# Fitting a helical minibinder to ribosomal protein uS19c

How does a small protein grip a surface where greasy side chains lie among charged groups and exposed backbone? That is the problem posed by this patch of strands and loops on small ribosomal subunit protein uS19c from Pentapetalae. The structures and binding effects described here are model predictions, not experimental findings.

Target sequence, possibly one domain of the protein: MTRSLKKNPFVANHLLRKINKLNTKAEKDIIITWSRASTIIPTMIGHTIAIHNGKEHLPIYITDRMVGHKLGEFSPTLNFRGHAKNDNRSRR

Starting binder, a 65-residue design with two helices: SSDEEYYRKVLRYAYRLLRKLRKRLKKTSDPKLRRKLRQQIQPLKNMIEAVEADRAAAEAAAAQQ

Folding the sequences together gives this model.
């Protein structure tokens, strides 16, 4: 069952420009971004998007089943000091 | 091919990060931080498997030309 895309999903402009440039050249690459709010769209399939999690850019290889989800869903935040004390927040 | 160069680049990045995260996990005794590190490690391992599968499929497709 394929997740349907919303009309005009949000994609950060710099991310969309990088994806479109690579696709025009028929190339794949690792794309570094901080945009956790961007929606994964079909033109991203086969690329690797590295999303910052507070410490590292965690690479995510984009597959078709990910389309329609937000990039941040695949990059849980890592914070040594801010999250260690709250059990309810760590149950995710 | 350029596909093979891409796959090697992605896998090199992923294995370097996996090694770094595993090293951090061994050095950390805080159970909550250990769980968060495992939550990053498992998807990274799954990603490596997916990339390897696509690499093998691309190699097979290229061999048919």
């Amino acid at each position: 069952m394929t997740r349907s895309l919303k009309k005009n999903p949000f994609v950060a402009n710099h991310l969309l420009r990088k994806i479109n440039k690579l696709n025009t050249k028929a190339e794949k690459d690792i794309i570094i971004t901080w945009s956790r709010a961007s929606t994964i769209i079909p033109t991203m399939i086969g690329h690797t998007i590295a999303i910052h999690n507070g410490k590292e850019h965690l690479p995510i290889y984009i597959t078709d089943r990910m389309v329609g989800h937000k990039l941040g869903e695949f990059s849980p935040t890592l914070n040594f000091r801010g999250h260690a004390k709250n059990d309810n927040r760590s149950r995710r | 091919s350029s596909d093979e160069e891409y796959y090697r680049k992605v896998l090199r990045y992923a294995y370097r990060l996996l090694r770094k995260l595993r090293k951090r996990l061994k050095k950390t005794s805080d159970p909550k931080l250990r769980r968060k590190l495992r939550q990053q490690i498992q998807p990274l391992k799954n990603m490596i498997e997916a990339v390897e599968a696509d690499r093998a499929a691309a190699e097979a497709a290229a061999a048919q030309q």

Each variant makes replacements in the template, meaning the best binder so far, and is compared with it. The starting binder is the first template.

## Variant 1

Tyr7Glu, Tyr13Asn, Arg24Trp and Leu33Phe come together. In helix 1, binder Tyr13 lies against target Ile30 and Pro59 and hydrogen-bonds to the target's His57 backbone, while binder Arg24 pairs with target Glu56. Binder Tyr7 and Leu33 only graze the surface.

Claim: this variant is a better predicted binder than the template. Agree or disagree?

Result: Disagree; it is predicted to bind far worse. No reliable bound arrangement emerges. Losing the ring at position 13 is a plausible cause, though no replacement is isolated.

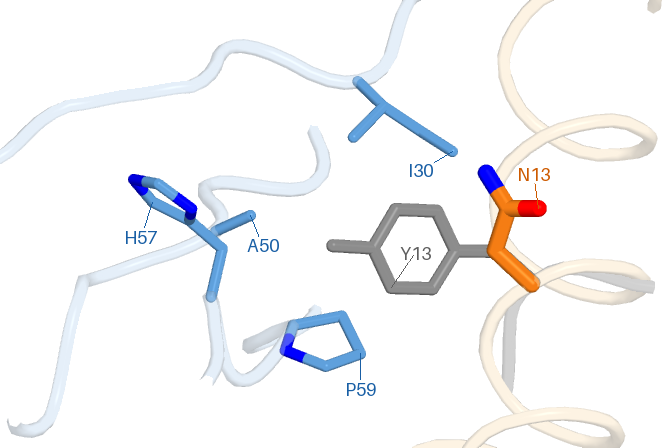
Tyr13Asn overlaid on the template near target Ile30, His57 and Pro59, with the old side chain gray, the new one orange and target residues blue. These views use one predicted model apiece and draw its polar contacts as dashes; the text follows the consensus of the predictions, so the two can differ.

## Variant 2

The replacements are Leu17Phe, Lys20Arg, Gln40Ala and Val51Glu. Binder Leu17 touches target Glu56, Leu58 and Pro59, and binder Lys20 pairs with that glutamate. In helix 2, Gln40 hydrogen-bonds to target Asn53 and the Pro76 backbone, while binder Val51 meets target Tyr61.

Does this set weaken or strengthen predicted binding?

Result: It weakens it greatly. The binder cannot be placed with confidence. Crowding at 17, lost hydrogen bonds at 40 and charge at 51 could each contribute.

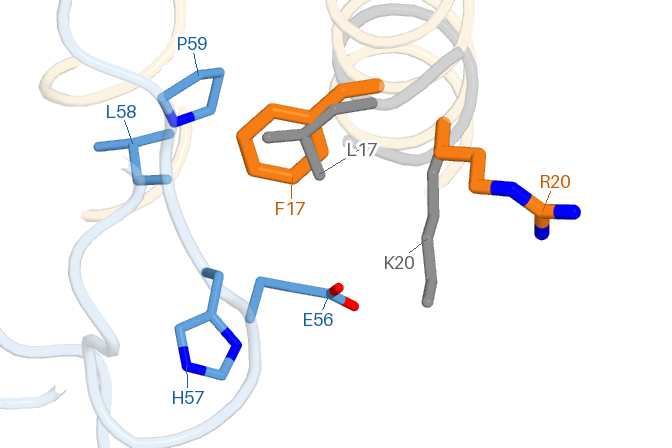
Leu17Phe and Lys20Arg overlaid on the template near target Glu56, Leu58 and Pro59.

## Variant 3

Asp30Ser changes a residue in the binder's connecting loop that has no lasting target contact.

Is Asp30Ser deleterious to predicted binding?

Result: No, it is about neutral, and the template stays. Serine also makes no lasting contact, suggesting that this charge matters little.

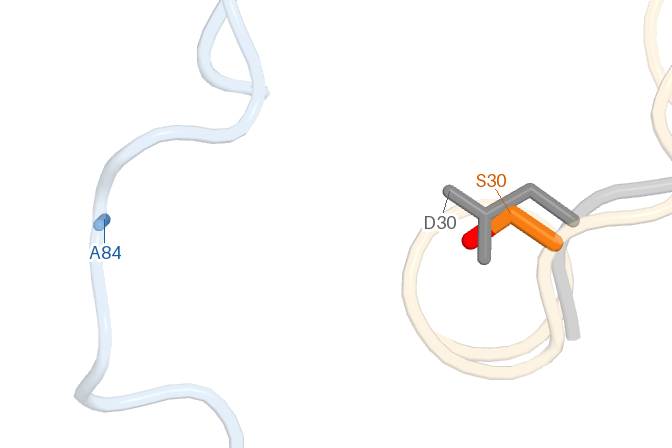
Asp30Ser shown with target Ala84.

## Variant 4

This variant combines Tyr13Arg, Lys20His, Leu33Lys and Asp54Glu. Binder Tyr13 covers target Ile30 and Pro59, binder Lys20 pairs with target Glu56, and binder Asp54 hydrogen-bonds to target Tyr61. Binder Leu33 brushes target Leu78 and Phe80.

Is modelled binding worse or better with these replacements?

Result: Far worse. With no dependable complex, the cause is uncertain, but flexible, charged arginine may be a poor substitute for a ring on nonpolar side chains.

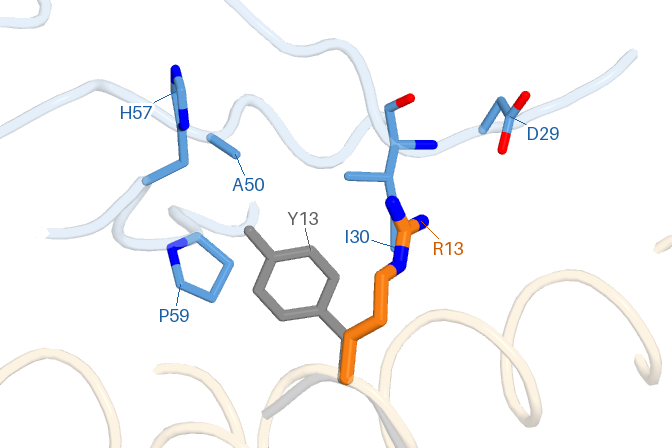
Tyr13Arg overlaid on the template near target Ile30, His57 and Pro59.

## Variant 5

Tyr6Phe accompanies Arg24His and Arg35Met. Early in helix 1, Tyr6 rests against target Lys28 and Asp29 and hydrogen-bonds to the target's Gly46 backbone and Thr48 backbone and side chain. Binder Arg24 pairs with target Glu56; binder Arg35 has no regular partner.

Do these replacements do anything to predicted binding at all?

Result: Yes, they weaken it sharply, leaving its geometry uncertain. Phenylalanine lacks tyrosine's hydrogen-bonding hydroxyl, a likely cost, although the other replacements may share responsibility.

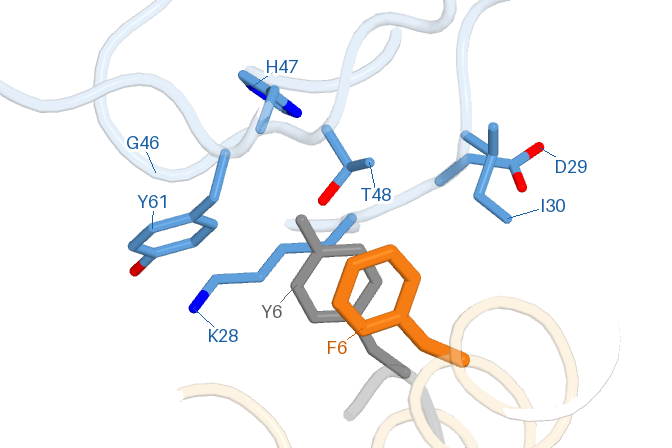
Tyr6Phe beside target Lys28, Asp29, Gly46 and Thr48.

## Variant 6

Here Tyr6Gln joins Arg35Leu, Met47Thr and Val51Arg. Binder Tyr6 bonds to target Gly46 and Thr48. In helix 2, Met47 spans target Pro59, Ile60 and Tyr61, and binder Val51 touches that same tyrosine.

Claim: this variant is a better predicted binder than the template. Agree or disagree?

Result: Disagree; its computed binding is far worse. No trustworthy placement is found, perhaps because hydrogen bonding on one helix and nonpolar packing on the other are disturbed together.

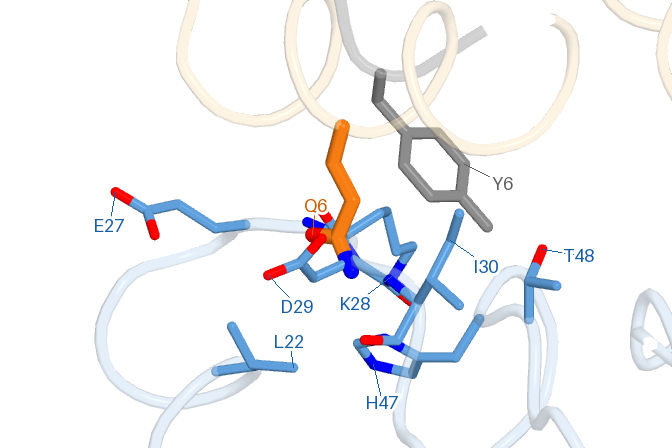
Tyr6Gln overlaid on the template near target Lys28, Asp29 and Thr48.

## Variant 7

The replacements are Tyr6Asp, Arg35Leu, Leu37Val and Val51Trp. Binder Tyr6, Leu37 and Val51 contact target Thr48, Leu78 and Tyr61, respectively.

Does this combination weaken or strengthen modelled binding?

Result: It weakens it greatly, and no convincing complex forms. Aspartate is probably too short to reach tyrosine's partners. Every variant lacking binder Tyr6 fares badly, though none changes it alone.

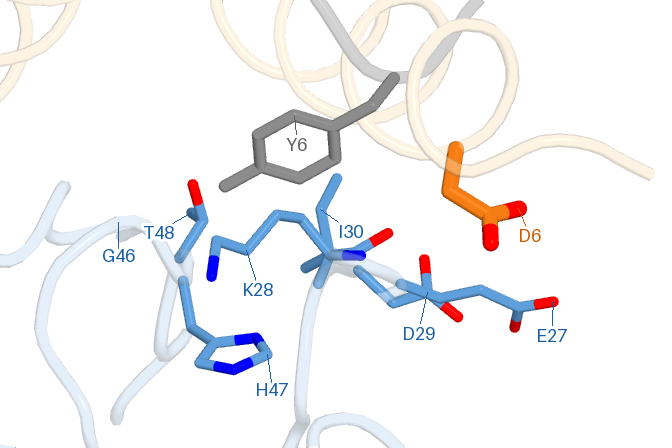
Tyr6Asp overlaid on the template near target Asp29, Gly46 and Thr48.

## Variant 8

Leu21Tyr, Asp30Ser, Lys32Arg and Lys36Val lie in and around the binder's loop. Of the old residues, only Lys36 has a consistent partner, target Leu78.

Is this set deleterious to predicted binding?

Result: No; it is advantageous, and all four replacements enter the template. Binder Tyr21 hydrogen-bonds to target Glu56 and leans on target Leu58. Binder Val36 keeps the contact with target Leu78, and binder Arg32 grazes target Asn79. Meanwhile, target Glu56 loses its packing against binder Leu17 and Lys20 and its salt bridge to binder Arg24. Tyrosine may supply the gain by serving polar and nonpolar neighbours at once, but it is not tested alone.

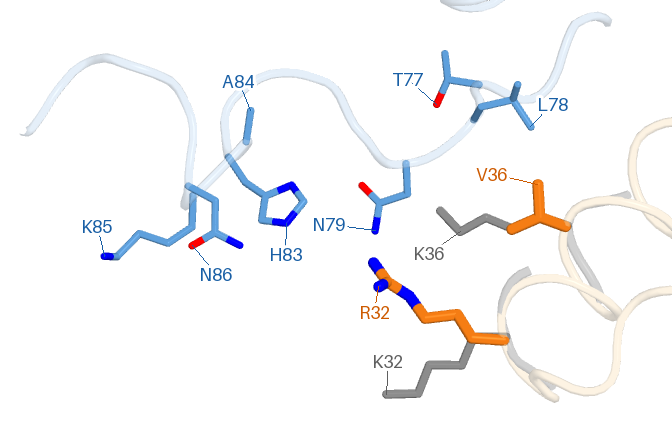
Lys36Val and Lys32Arg near target Thr77, Leu78 and Asn79.

## Variant 9

Lys23Arg comes with Gln39Arg and Pro43Phe. Binder Gln39 and Pro43, both in helix 2, touch target Pro76; binder Lys23 has no stable contact.

Is predicted binding worse or better with these replacements?

Result: Better, and all three are carried forward. Binder Phe43 reaches target Phe74 as well as Pro76, binder Arg39 stays on that proline, and binder Arg23 remains unengaged. Binder Tyr21 gains packing against target Glu56, while binder Gln40 and Leu44 let go of target Asn53 and Pro59, respectively. The added ring may bury more nonpolar surface, and removing proline may steady the helix, though neither effect is isolated.

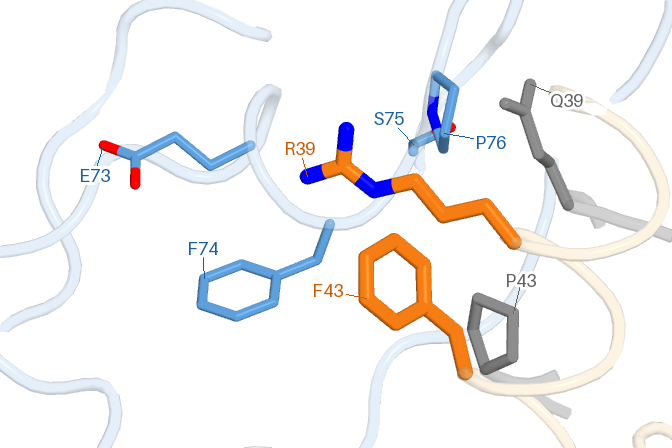
Pro43Phe and Gln39Arg beside target Phe74 and Pro76.

## Variant 10

Gln40Ile stands alone. In the current template, this helix 2 glutamine touches target Pro76 but no longer makes its original hydrogen bonds.

Does Gln40Ile do anything to predicted binding at all?

Result: Yes, it strengthens it and joins the template. Binder Ile40 contacts both target Leu58 and Pro76. Binder Tyr21 also reaches target Leu78, while binder Tyr6 loses a contact with target Tyr61. A branched hydrocarbon probably suits these nonpolar surroundings better than an amide without bonding partners.

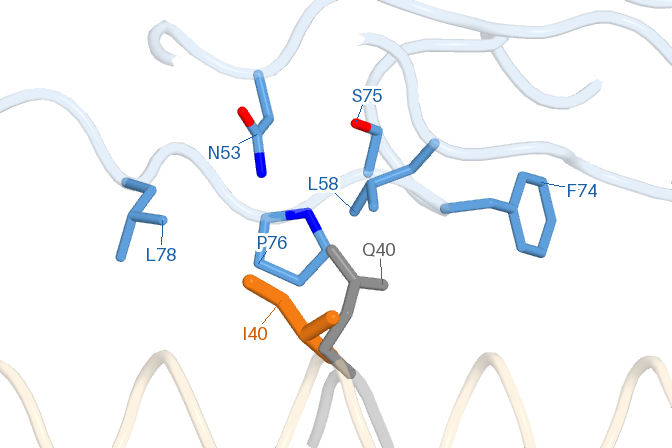
Gln40Ile among target Asn53, Leu58, Pro76 and Leu78.

## Variant 11

Lys20Leu replaces a helix 1 lysine that forms a salt bridge with target Glu56.

Claim: the Lys20Leu variant is a better predicted binder than the template. Agree or disagree?

Result: Disagree; it is about equal and is not kept. Leucine rests against target Glu56, binder Arg24 takes over the salt bridge, and binder Tyr13 reaches target Ala50. These adjustments may offset the lost charge.

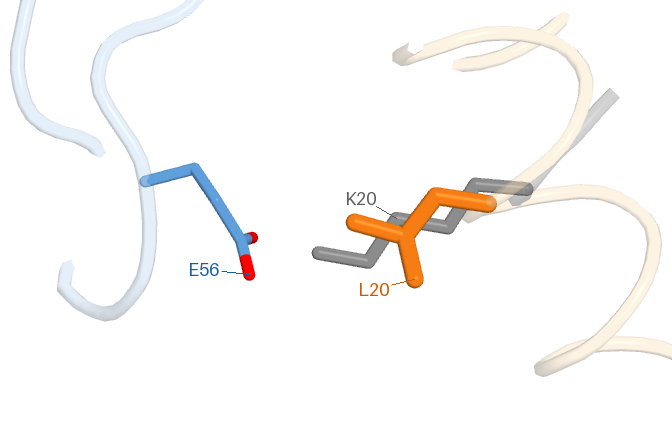
Lys20Leu beside target Glu56.

## Variant 12

Lys9Arg alters a helix 1 residue that pairs with target Asp29 and lies along target Ile30.

Does Lys9Arg weaken or strengthen computed binding?

Result: Neither; it is about steady, so lysine stays. Arginine retains the salt bridge without the packing, suggesting that either positive side chain serves.

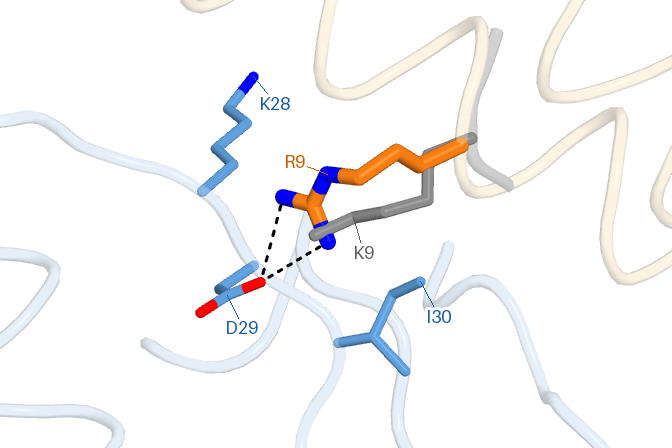
Lys9Arg near target Lys28, Asp29 and Ile30.

## Variant 13

Met47Arg changes the helix 2 residue lying across target Pro59, Ile60 and Tyr61.

Is Met47Arg deleterious to predicted binding?

Result: Yes, severely, and methionine stays. Arginine still touches target Ile60 and hydrogen-bonds to the target's Tyr61 backbone, but packing against target Pro59 and Tyr61 disappears. Binder Phe43 gains contact with target Ile60. The new interactions apparently cannot repay the lost packing and the cost of putting charge on a nonpolar patch.

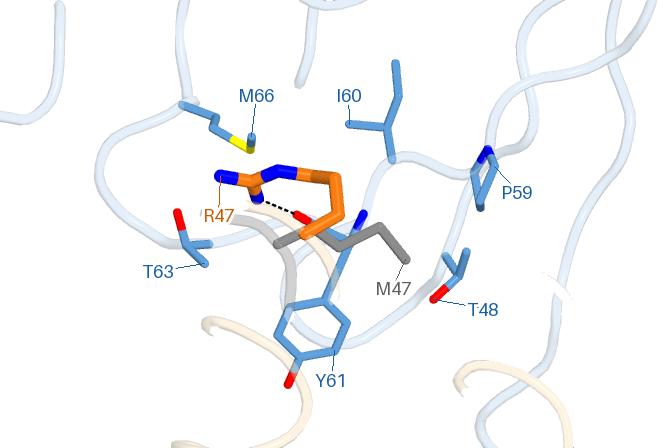
Met47Arg beside target Pro59, Ile60 and Tyr61.

## Variant 14

This variant carries Tyr7Ile, Arg32Leu, Leu33His and Leu44Ser. Binder Tyr7, Arg32 and Leu33 skim target Tyr61, Phe80 and Leu78, respectively. In this template, binder Leu44 again meets target Pro59.

Is modelled binding worse or better with this set?

Result: Worse. Binder His33 settles against target Phe80, but the other three new residues make no lasting contact. Small, polar serine at 44 may leave a gap over target Pro59, though its share is unknown.

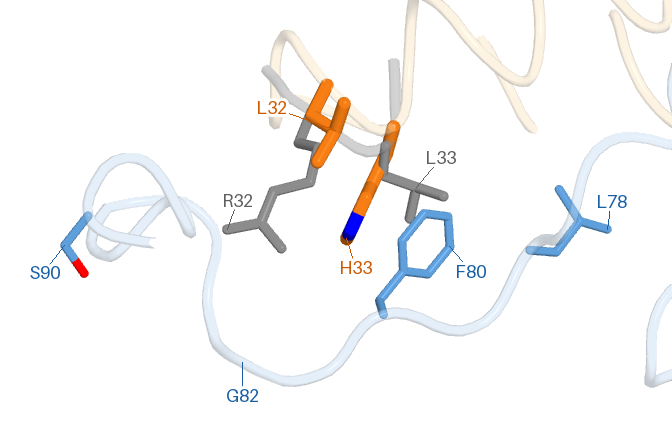
Leu33His and Arg32Leu near target Leu78 and Phe80.

## Variant 15

Ser29Ala removes a hydroxyl from the binder's loop, where serine has no regular target partner.

Does Ser29Ala do anything to predicted binding at all?

Result: Not really; it is neutral and is not adopted. Alanine is equally unengaged, which probably explains the indifference.

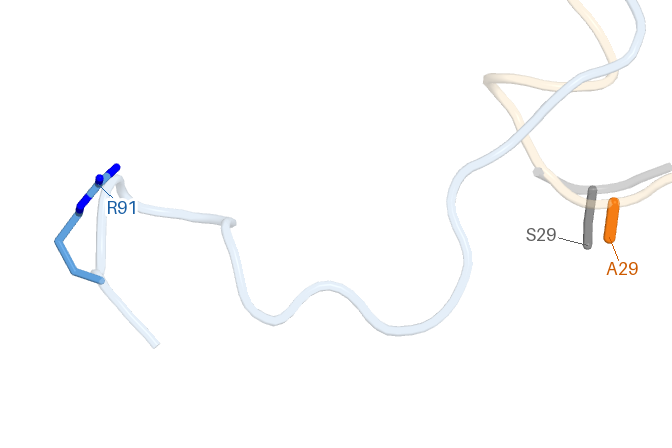
Ser29Ala shown with target Arg91.

## Variant 16

Leu17Lys, Leu33Gly, Leu37Phe and Val51Glu come together. Binder Leu17 covers target Leu58 and Pro59, binder Val51 meets target Tyr61, and the other two leucines brush target Leu78.

Claim: this variant is a better predicted binder than the template. Agree or disagree?

Result: Disagree; it is expected to bind far worse. The binder sits differently, with its Glu51 paired to target Lys18 and the other new residues out of steady contact. Charges at two nonpolar contact positions plausibly disfavor the original arrangement.

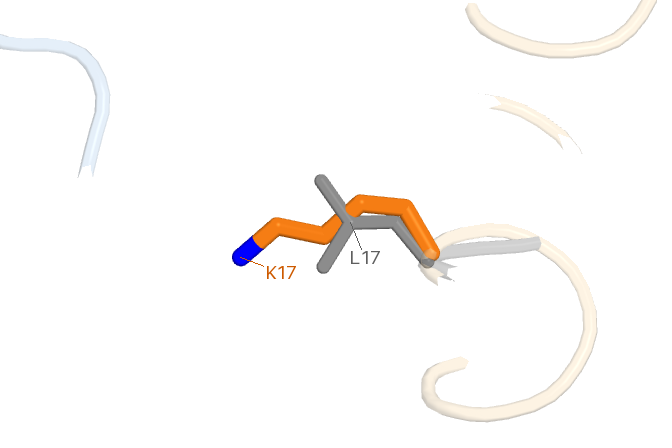
Leu17Lys with the template binder overlaid on the variant's pose and no target residue near enough to draw.

## Variant 17

The replacements are Lys20Gln, Val36Asn and Met47Phe. Binder Lys20 pairs with target Glu56, binder Val36 touches target Leu78, and binder Met47 spans target Pro59 through Tyr61.

Does this trio weaken or strengthen predicted binding?

Result: It weakens it, despite several new contacts. Binder Phe47 adds target Thr48, and binder Asn36 bonds to the target's Leu78 backbone. Binder Gln20 only grazes target Glu56, which pairs with binder Arg24 instead. However, binder Tyr6 loses its bonds to the target's Gly46 and Thr48 backbone, and binder Lys9 leaves target Ile30. The rigid ring at 47 may nudge helix 1 aside, though it is not tested alone.

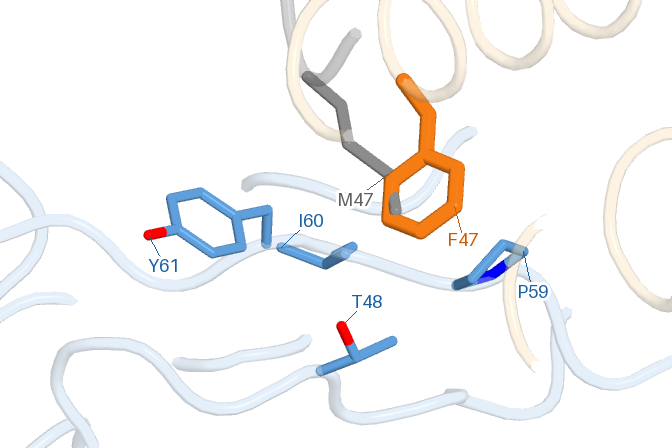
Met47Phe beside target Thr48, Pro59, Ile60 and Tyr61.

## Variant 18

Lys20Arg accompanies Tyr21Ile and Pro31Tyr. Binder Lys20 and Tyr21 both bond to target Glu56, and the tyrosine also covers target Leu58 and Leu78. Binder Pro31 has no persistent contact.

Is this set deleterious to computed binding?

Result: Yes, it is deleterious. Binder Arg20 preserves the salt bridge and binder Tyr31 stays unengaged, while the isoleucine merely brushes target Glu56. Losing the hydrogen bond and broad packing at 21 is the likeliest explanation.

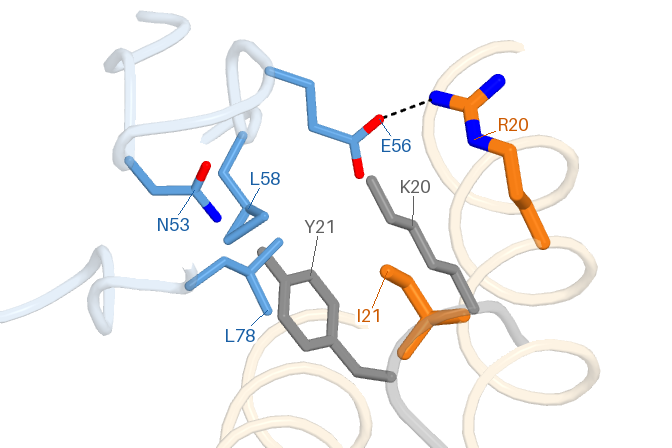
Tyr21Ile and Lys20Arg near target Glu56, Leu58 and Leu78.

## Variant 19

Val10Lys, Leu17Gly, Ser29Asn and Leu44Val are combined. Binder Val10 touches target Ile30, binder Leu17 and Leu44 share target Pro59, and binder Ser29 lacks a regular partner.

Is predicted binding worse or better with these replacements?

Result: Far worse, and the template stands. No reliable complex is obtained. Added charge at 10 and smaller side chains at 17 and 44 probably erode the nonpolar face, and glycine may also loosen helix 1.

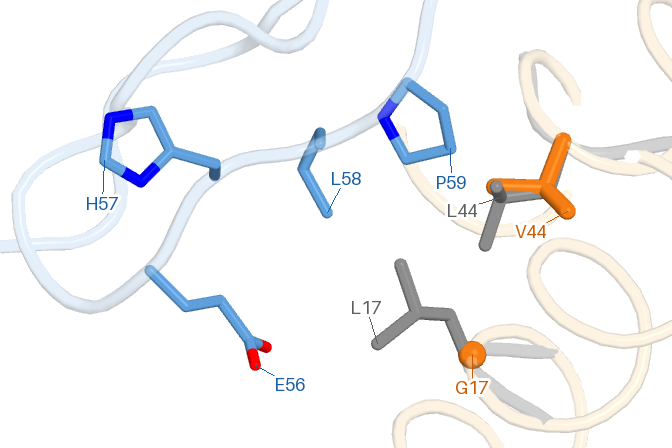
Leu17Gly and Leu44Val overlaid on the template near target Leu58 and Pro59.

## Which design comes out best?

Variant 10 does, with a confidently modelled interface and far better predicted binding than the start. It carries Leu21Tyr, Lys23Arg, Asp30Ser, Lys32Arg, Lys36Val, Gln39Arg, Gln40Ile and Pro43Phe.

Final sequence: SSDEEYYRKVLRYAYRLLRKYRRRLKKTSSPRLRRVLRRIIQFLKNMIEAVEADRAAAEAAAAQQ

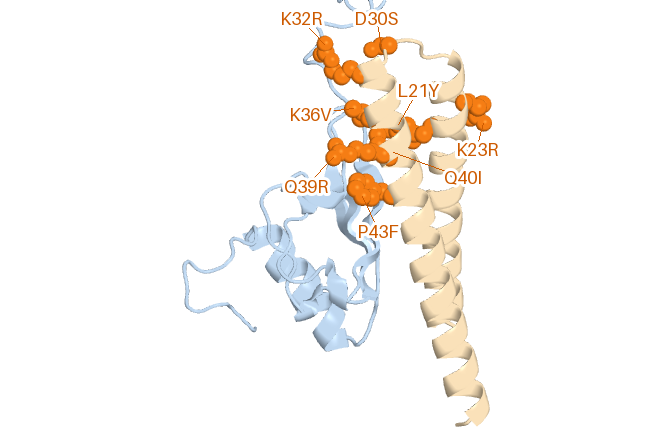
The final complex, with the target pale blue, the binder pale orange and side chains that differ from the start as orange spheres.

## What does this target want from a binder?

The predictions favor a continuous nonpolar face over the target strand from Leu58 to Tyr61, supplied by binder Leu17, Ile40, Leu44, Met47 and Val51. Binder Val10 extends it to target Ile30, binder Val36 to target Leu78, and binder Phe43 to target Phe74 and Pro76. Single replacements give the firmest evidence: isoleucine over glutamine at 40, and methionine over arginine at 47.

Around that face, they appear to favor tyrosines that both pack and hydrogen-bond: binder Tyr6 at target Gly46 and Thr48, binder Tyr13 at the target's His57 backbone, and binder Tyr21 at target Glu56. This evidence comes from combined replacements. Binder Asp54 adds a hydrogen bond to target Tyr61. The salt bridges look more adaptable, since binder position 9 accepts arginine and position 20 accepts leucine, and small loop replacements change little.

The predictions argue against putting charge into the nonpolar face, shrinking its side chains or removing those tyrosines. They also caution against adding contacts at the expense of existing backbone hydrogen bonds.